Replacements in a minibinder against RelE

The target was the bacterial addiction module toxin RelE.

Target sequence: MSWKWCFTEKSENQFRKLDKAIRKRVINKLDLWCKSEKPLNFAESLVNSELGSYRFRVGDWRIIIDVEEEMIVILSVGHRREIYK

Starting binder sequence: MSEIDEYLDRVDAQLDAAYARRLARMSPEERAEFERHRRRLRELIRRIAGNGRRPSRRVRRQLPLLQRYYQMMRSYMLRLSDDDGLPFVELPPQ

Predicted starting complex, target first:
């Protein structure tokens, strides 16, 4: 039973604007979390947020997601100071 | 369900064409892993379509079911690429 992740067009555009080192860290973390039986244990629930249902952290960067089946759908990626509007 | 498979086949053909250079550079082991991953993603898409469970509105708006496969395959290619130049692929009509 293996979790998968994917970007949307919007979140991929945000991801591609990151420095290469940060992009690599984000990919490595996503792969690591998806190898877990419960990847959402590494995320924080976002109660009543229009941004998404959960948040992951990679240093100063945030990854906002929703979940469908066993797929993490990445809704946005950004610096902690800018991602919350 | 055969309509979904026909769409996925068309997406695969366009992805194979767009990423031909990268695919041609894969070792046999890398290519086998890629093909296994593609098969698993196609199975996931069929399961989502067959189950009829509602994804969130945010996901449905940004990632329609038939476009989901494309983004999953593209996200996989991002995992494999060290360069910034992954081509954007125009999706076939639904």
């Amino acid at each position: 039973m293996s979790w998968k992740w994917c970007f949307t067009e919007k979140s991929e555009n945000q991801f591609r604007k990151l420095d290469k080192a940060i992009r690599k860290r984000v990919i490595n973390k996503l792969d690591l979390w998806c190898k877990s039986e419960k990847p959402l244990n590494f995320a924080e629930s976002l109660v009543n947020s229009e941004l998404g249902s959960y948040r992951f952290r990679v240093g100063d960067w945030r990854i906002i997601i929703d979940v469908e089946e066993e797929m993490i759908v990445i809704l946005s990626v950004g610096h902690r100071r800018e991602i919350y509007k | 369900m055969s309509e979904i498979d026909e769409y996925l086949d068309r997406v695969d053909a366009q992805l194979d064409a767009a990423y031909a250079r990268r695919l041609a550079r894969m070792s046999p082991e890398e290519r086998a892993e890629f093909e296994r991953h593609r098969r698993r993603l196609r199975e996931l898409i069929r399961r989502i379509a067959g189950n009829g469970r509602r994804p969130s509105r945010r996901v449905r708006r940004q990632l329609p079911l038939l476009q989901r496969y494309y983004q999953m395959m593209r996200s996989y290619m991002l995992r494999l690429s060290d360069d910034d130049g992954l081509p954007f692929v125009e999706l076939p009509p639904q």

All structures and effects on binding described here were predicted by computation, and none was measured.

Trial 1. The starting design, the first baseline, received R58Y and L78R together. The binder's loop residue R58 lay against target G52 and L75, hydrogen-bonded to S53 and formed a salt bridge with D66, while its L78, in helix 3, rested on target F7 and E12. Predicted binding was reduced, and the pair was dropped. The variant could not be placed reliably on the target. Losing a salt bridge or putting a charge against an aromatic ring could each have been costly, but their effects were not separated.

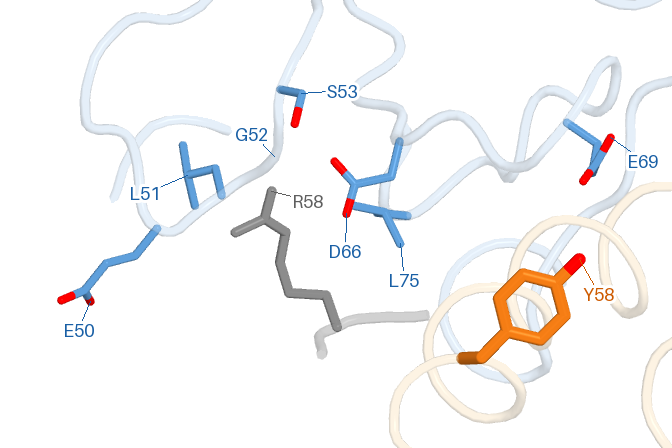
R58Y laid onto the earlier design's pose near target G52, S53, D66 and L75, with the old side chain gray, the new one orange and target residues blue. Only one of the repeated predictions is pictured each time, with dashes for its possible hydrogen bonds; a bond that most other predictions lack is treated as absent in the text.

Trial 2. M72I replaced a helix 3 methionine that touched target C6 and M71. The result was a predicted loss, so methionine stayed. No dependable pose emerged to explain it, although the shorter, branched isoleucine may have fitted less well in this particular sequence background.

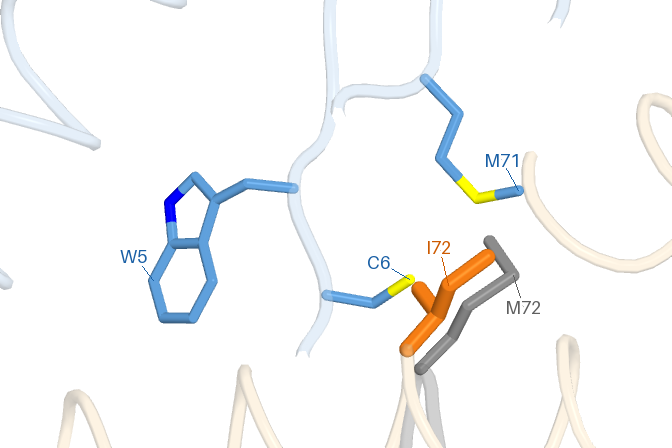
Binder M72I beside target W5, C6 and M71.

Trial 3. In helix 2, R47P replaced an arginine that formed a salt bridge with target E69. It was predicted to impair binding and was set aside. The binder's position became uncertain. Proline lacks the backbone amide hydrogen that a helix uses for hydrogen bonding, so distortion of helix 2 was a plausible cause.

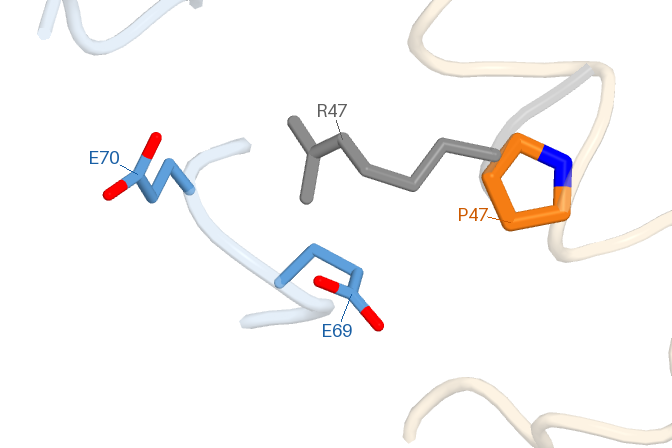
R47P laid onto the earlier design's pose, with target E69 and E70.

Trial 4. R47H exchanged the same arginine, the partner of target E69, for histidine. Predicted binding was essentially unchanged, and the baseline kept arginine. Histidine only grazed E69, which suggested that this salt bridge was dispensable and that the trouble with proline had lain in the backbone.

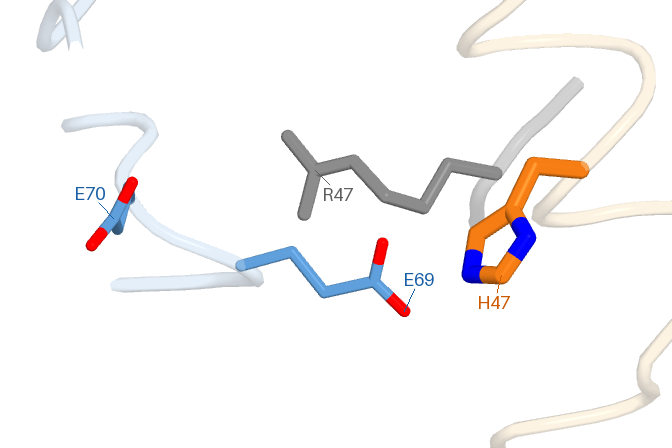
Binder R47H near target E69 and E70.

Trial 5. N51R and Q71L were made together. The binder's loop residue N51 had no persistent target contact, and its Q71, in helix 3, only brushed target C6, F7, T8, E9 and E12. Predicted binding improved, and this variant became the baseline. R51 formed a salt bridge with target E69, and L71 settled against target C6. Binder L44 also reached target E70, and binder M72 added target K4 and W5. A positive charge suited the acidic loop, as leucine suited the largely nonpolar cysteine, but neither replacement could be credited alone.

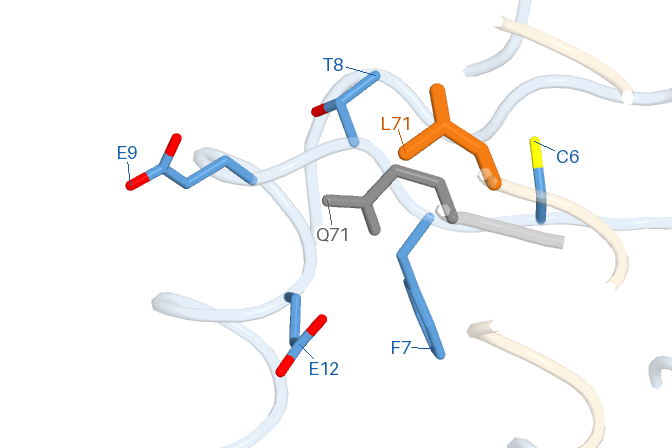
Binder Q71L with target C6, F7, T8, E9 and E12.

Trial 6. M72I was tried on the new baseline, where the methionine touched target K4, W5, C6 and M71. This time it gave a predicted gain and was carried forward. Isoleucine kept K4, C6 and M71 but gave up W5, so the contacts alone did not explain the gain. The background differed from trial 2 only by N51R and Q71L, which may have seated the helix so that a compact, less flexible side chain fitted better.

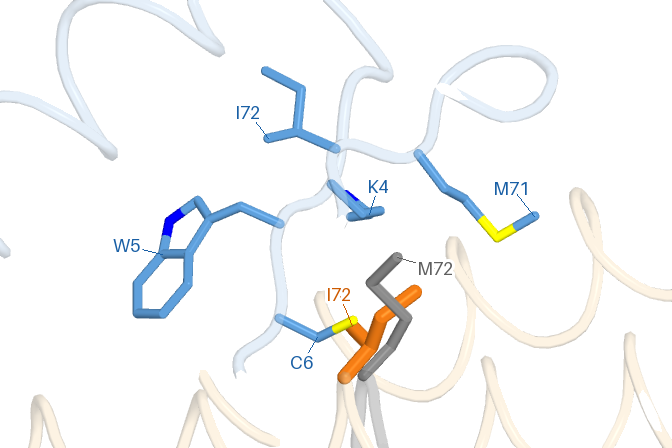
Binder M72I with target K4, W5, C6 and M71.

Trial 7. I48M changed a helix 2 isoleucine that leaned on target E69. Predicted binding was greatly reduced, and isoleucine was retained. Methionine still touched E69 and also reached target M71, so extra contact did not mean a better fit. Perhaps the longer, more flexible chain was costly to hold in place.

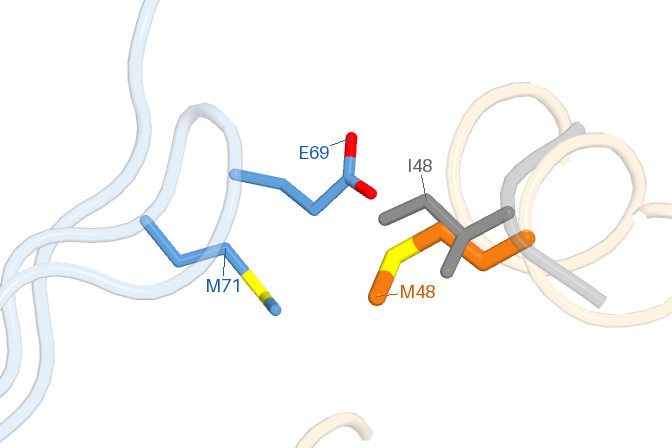
Binder I48M next to target E69 and M71.

Trial 8. L80F altered a leucine in the loop after helix 3 that had no lasting contact with the target. A large predicted gain made this the baseline. The phenylalanine had no steady target contact either, but elsewhere binder R51 gained a salt bridge with target E70, binder R68 came to lie against target E68, and binder L78 reached target F15. The effect was presumably indirect, with the ring perhaps adjusting the binder's own packing and the way it presented its helices.

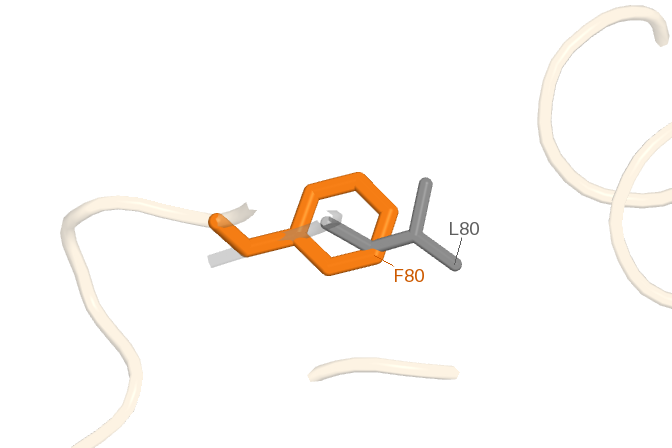
Binder L80F, with no target residue close enough to be drawn.

Trial 9. H37N was combined with S75E. In helix 2, H37 lay against target K4; in helix 3, S75 sat on target W5 and C6 and hydrogen-bonded to the backbone of F7. The pair was predicted to impair binding severely and was discarded. No reliable arrangement of the complex was found. Glutamate may have been too large for a site so near the target backbone, although losing the histidine ring could also have contributed.

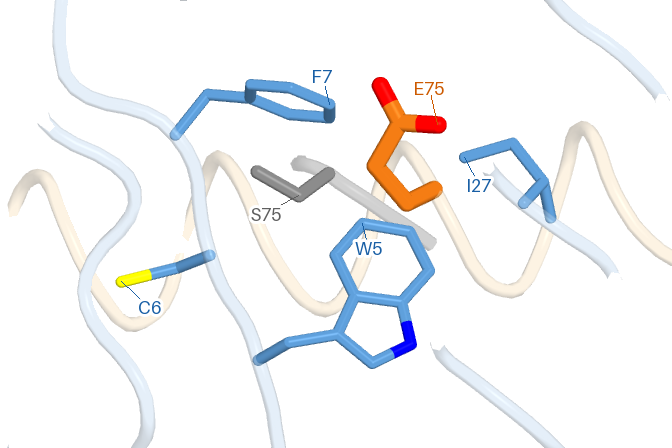
Binder S75E with target W5, C6, F7 and I27.

Trial 10. S75V and R79F both changed helix 3. S75 made the hydrogen bond to target F7 beside W5 and C6, while R79 touched target I27 and formed a salt bridge with D31. The predicted loss was large, and neither replacement was kept. The pose was uncertain, but valine could not supply serine's hydroxyl, nor phenylalanine arginine's charge. Either missing polar interaction might have accounted for the result.

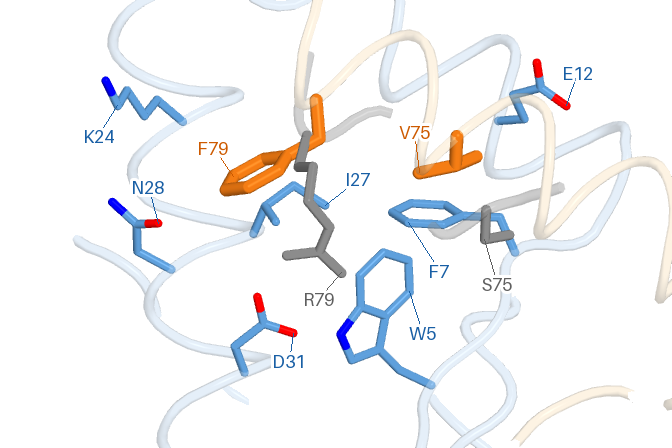
Binder S75V and R79F with target residues including W5, F7, I27 and D31.

Trial 11. R74Y replaced a helix 3 arginine that paired with target E12 but also sat near the like charge of target R16. Predicted binding fell sharply, leaving the baseline as it was. The tyrosine variant had no trustworthy pose. The attraction to E12 was probably worth more than any relief from repulsion by R16, though the ring's bulk may also have mattered.

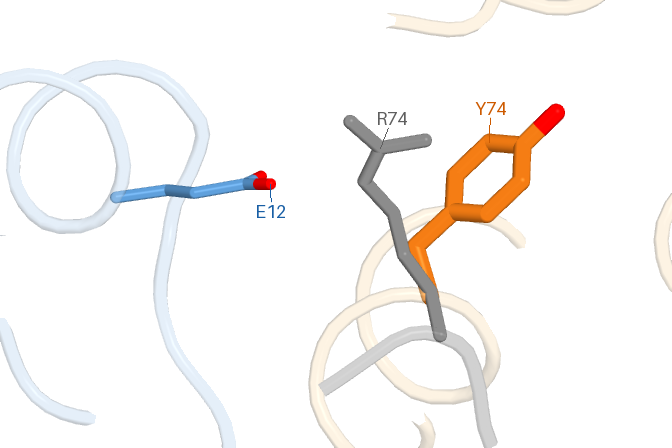
Binder R74Y and target E12.

Trial 12. L71Y put an aromatic ring in place of the helix 3 leucine resting on target C6. Predicted binding was about the same, so leucine remained. Tyrosine kept the C6 contact, while a salt bridge appeared between binder R47 and target E70 and another disappeared between binder D83 and target R16. The position seemed to accept either side chain as a cover for C6.

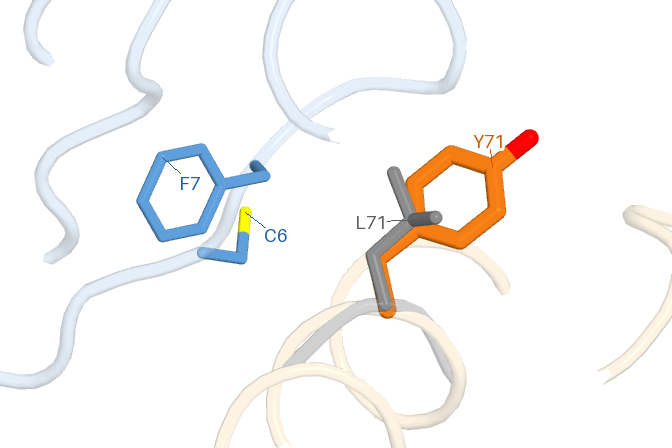
Binder L71Y beside target C6 and F7.

Trial 13. H37D placed an acidic residue where the helix 2 histidine had rested against target K4. It brought a large predicted loss and was not adopted. Although the new charge complemented lysine, the binder could not be positioned with confidence. The short aspartate may have been unable to replace the surface that the ring offered.

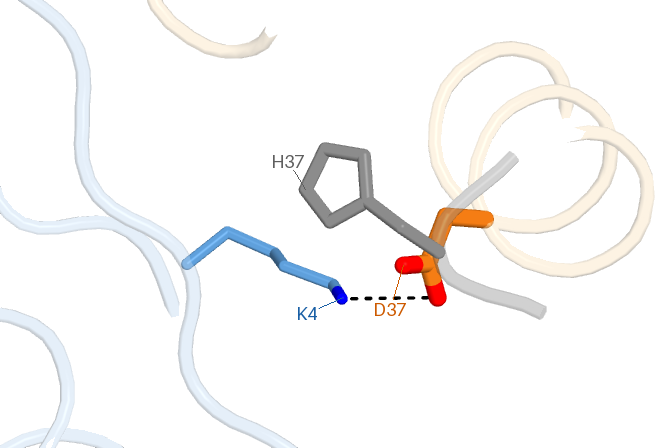
Binder H37D near target K4.

Trial 14. R68P and D83L came together. R68, in helix 3, touched target E68, M71 and V73 and formed a salt bridge with E68; the binder's loop residue D83 paired with target R16. Predicted binding was reduced, and the baseline stood. Proline retained only target M71, whereas L83 lay against target R16 and R23 and made a backbone hydrogen bond to R16. Binder L44 gained target M71, and binder F88 lost target E12. The missing salt bridges, or strain from proline in a helix, probably outweighed the new contacts, with each replacement's share unknown.

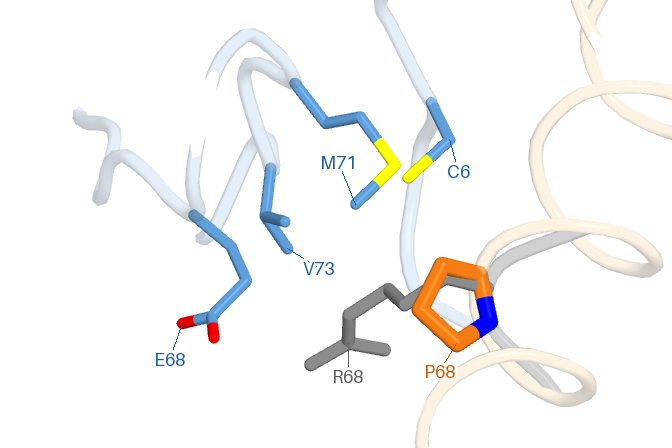
Binder R68P with target C6, E68, M71 and V73.

Trial 15. H37E substituted a longer acidic side chain for the histidine against target K4. Predicted binding was again greatly reduced, and histidine stayed. Glutamate did form a salt bridge with K4, while binder R79 traded its contact with target I27 for W5. Together with aspartate, and the less clear-cut asparagine variant, this suggested that the fit of the ring against the lysine mattered more than an opposite charge.

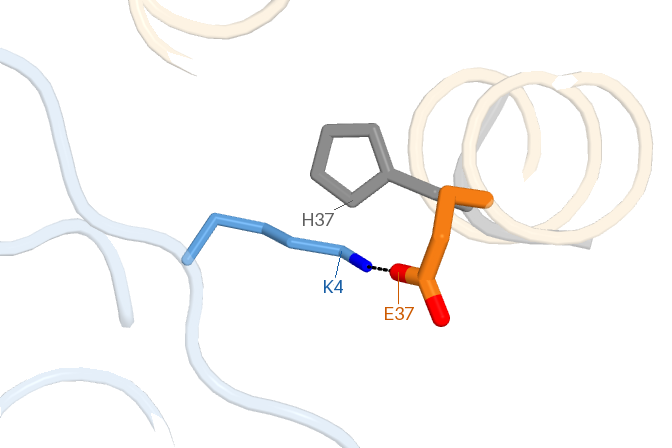
Binder H37E near target K4.

Trial 16. S75G removed the helix 3 side chain that nestled against target W5 and C6 and hydrogen-bonded to the F7 backbone. A large predicted loss followed, and serine was kept. Glycine made only faint contact with W5, and the binder shifted. Some contacts formed along helix 2, but binder R51 lost its salt bridge to target E70, binder R68 left target V73, and binder L78 left target E12. Serine appeared to set the binder's position by being both small and able to hydrogen-bond, consistent with the paired trials containing glutamate and valine.

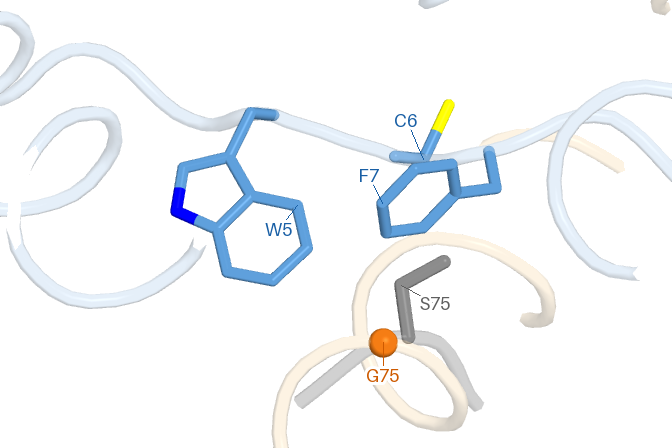
Binder S75G with target W5, C6 and F7.

Trial 17. L44V shortened a helix 2 leucine that touched target E70. It was predicted to impair binding and was left out. Valine made no sustained target contact, and the binder also lost the salt bridges from R51 to target E70 and from D83 to target R16, along with F88's contact with target E12. Leucine's reach probably helped to steady the wider interface.

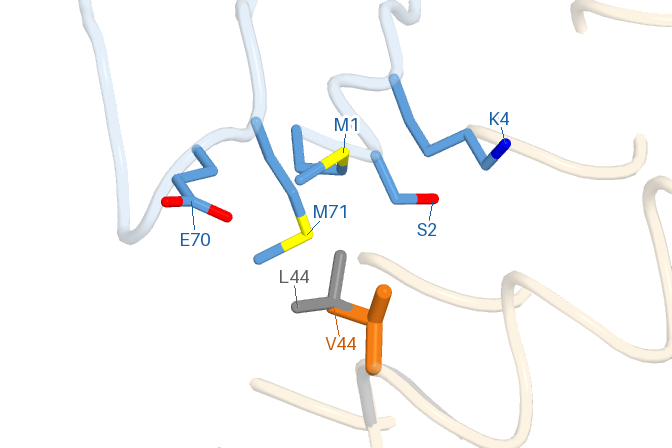
Binder L44V with target M1, S2, K4, E70 and M71.

The best design overall was the baseline established in trial 8. It carried N51R, Q71L, M72I and L80F, and its predicted binding was greatly improved over the start, with a confidently modelled interface.

Final binder sequence: MSEIDEYLDRVDAQLDAAYARRLARMSPEERAEFERHRRRLRELIRRIAGRGRRPSRRVRRQLPLLQRYYLIMRSYMLRFSDDDGLPFVELPPQ

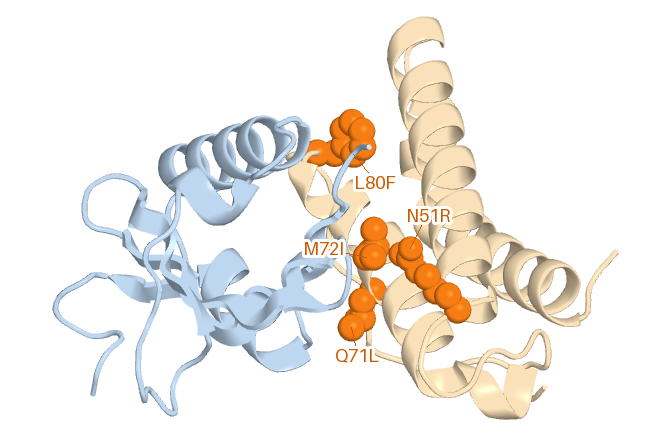
The whole final complex, with the target pale blue, the binder pale orange and the side chains that differ from the start as orange spheres.

The predictions favored a binder that covered the target's strand residues K4, W5, C6, F7 and M71 with closely fitting side chains. On the binder, that meant histidine at 37 against target K4, leucine or tyrosine at 71 over target C6, and serine at 75 bonded to the target's F7 backbone. Isoleucine was preferred at 72, but only once R51 and L71 were present. Binder L78 extended the nonpolar contact to target F7 and F15, and phenylalanine at 80 helped without steadily touching the target.

Around this center, the favored design matched the target's charges: binder R51 with target E69 and E70, binder R68 with target E68, binder R74 with target E12, binder R79 with target D31, and binder D83 with target R16. Of these, only R74 was tested alone, and tyrosine there brought a large predicted loss. Beside the target's acidic loop, the predictions preferred leucine at binder position 44 and isoleucine at 48, while 47 accepted arginine or histidine.

The predictions argued against proline in the contacting helices, acidic residues at 37, valine at 44, methionine at 48, and glycine or, less certainly, larger side chains at 75. An added contact or salt bridge was no assurance of a predicted gain when it came at the expense of a side chain that already fitted.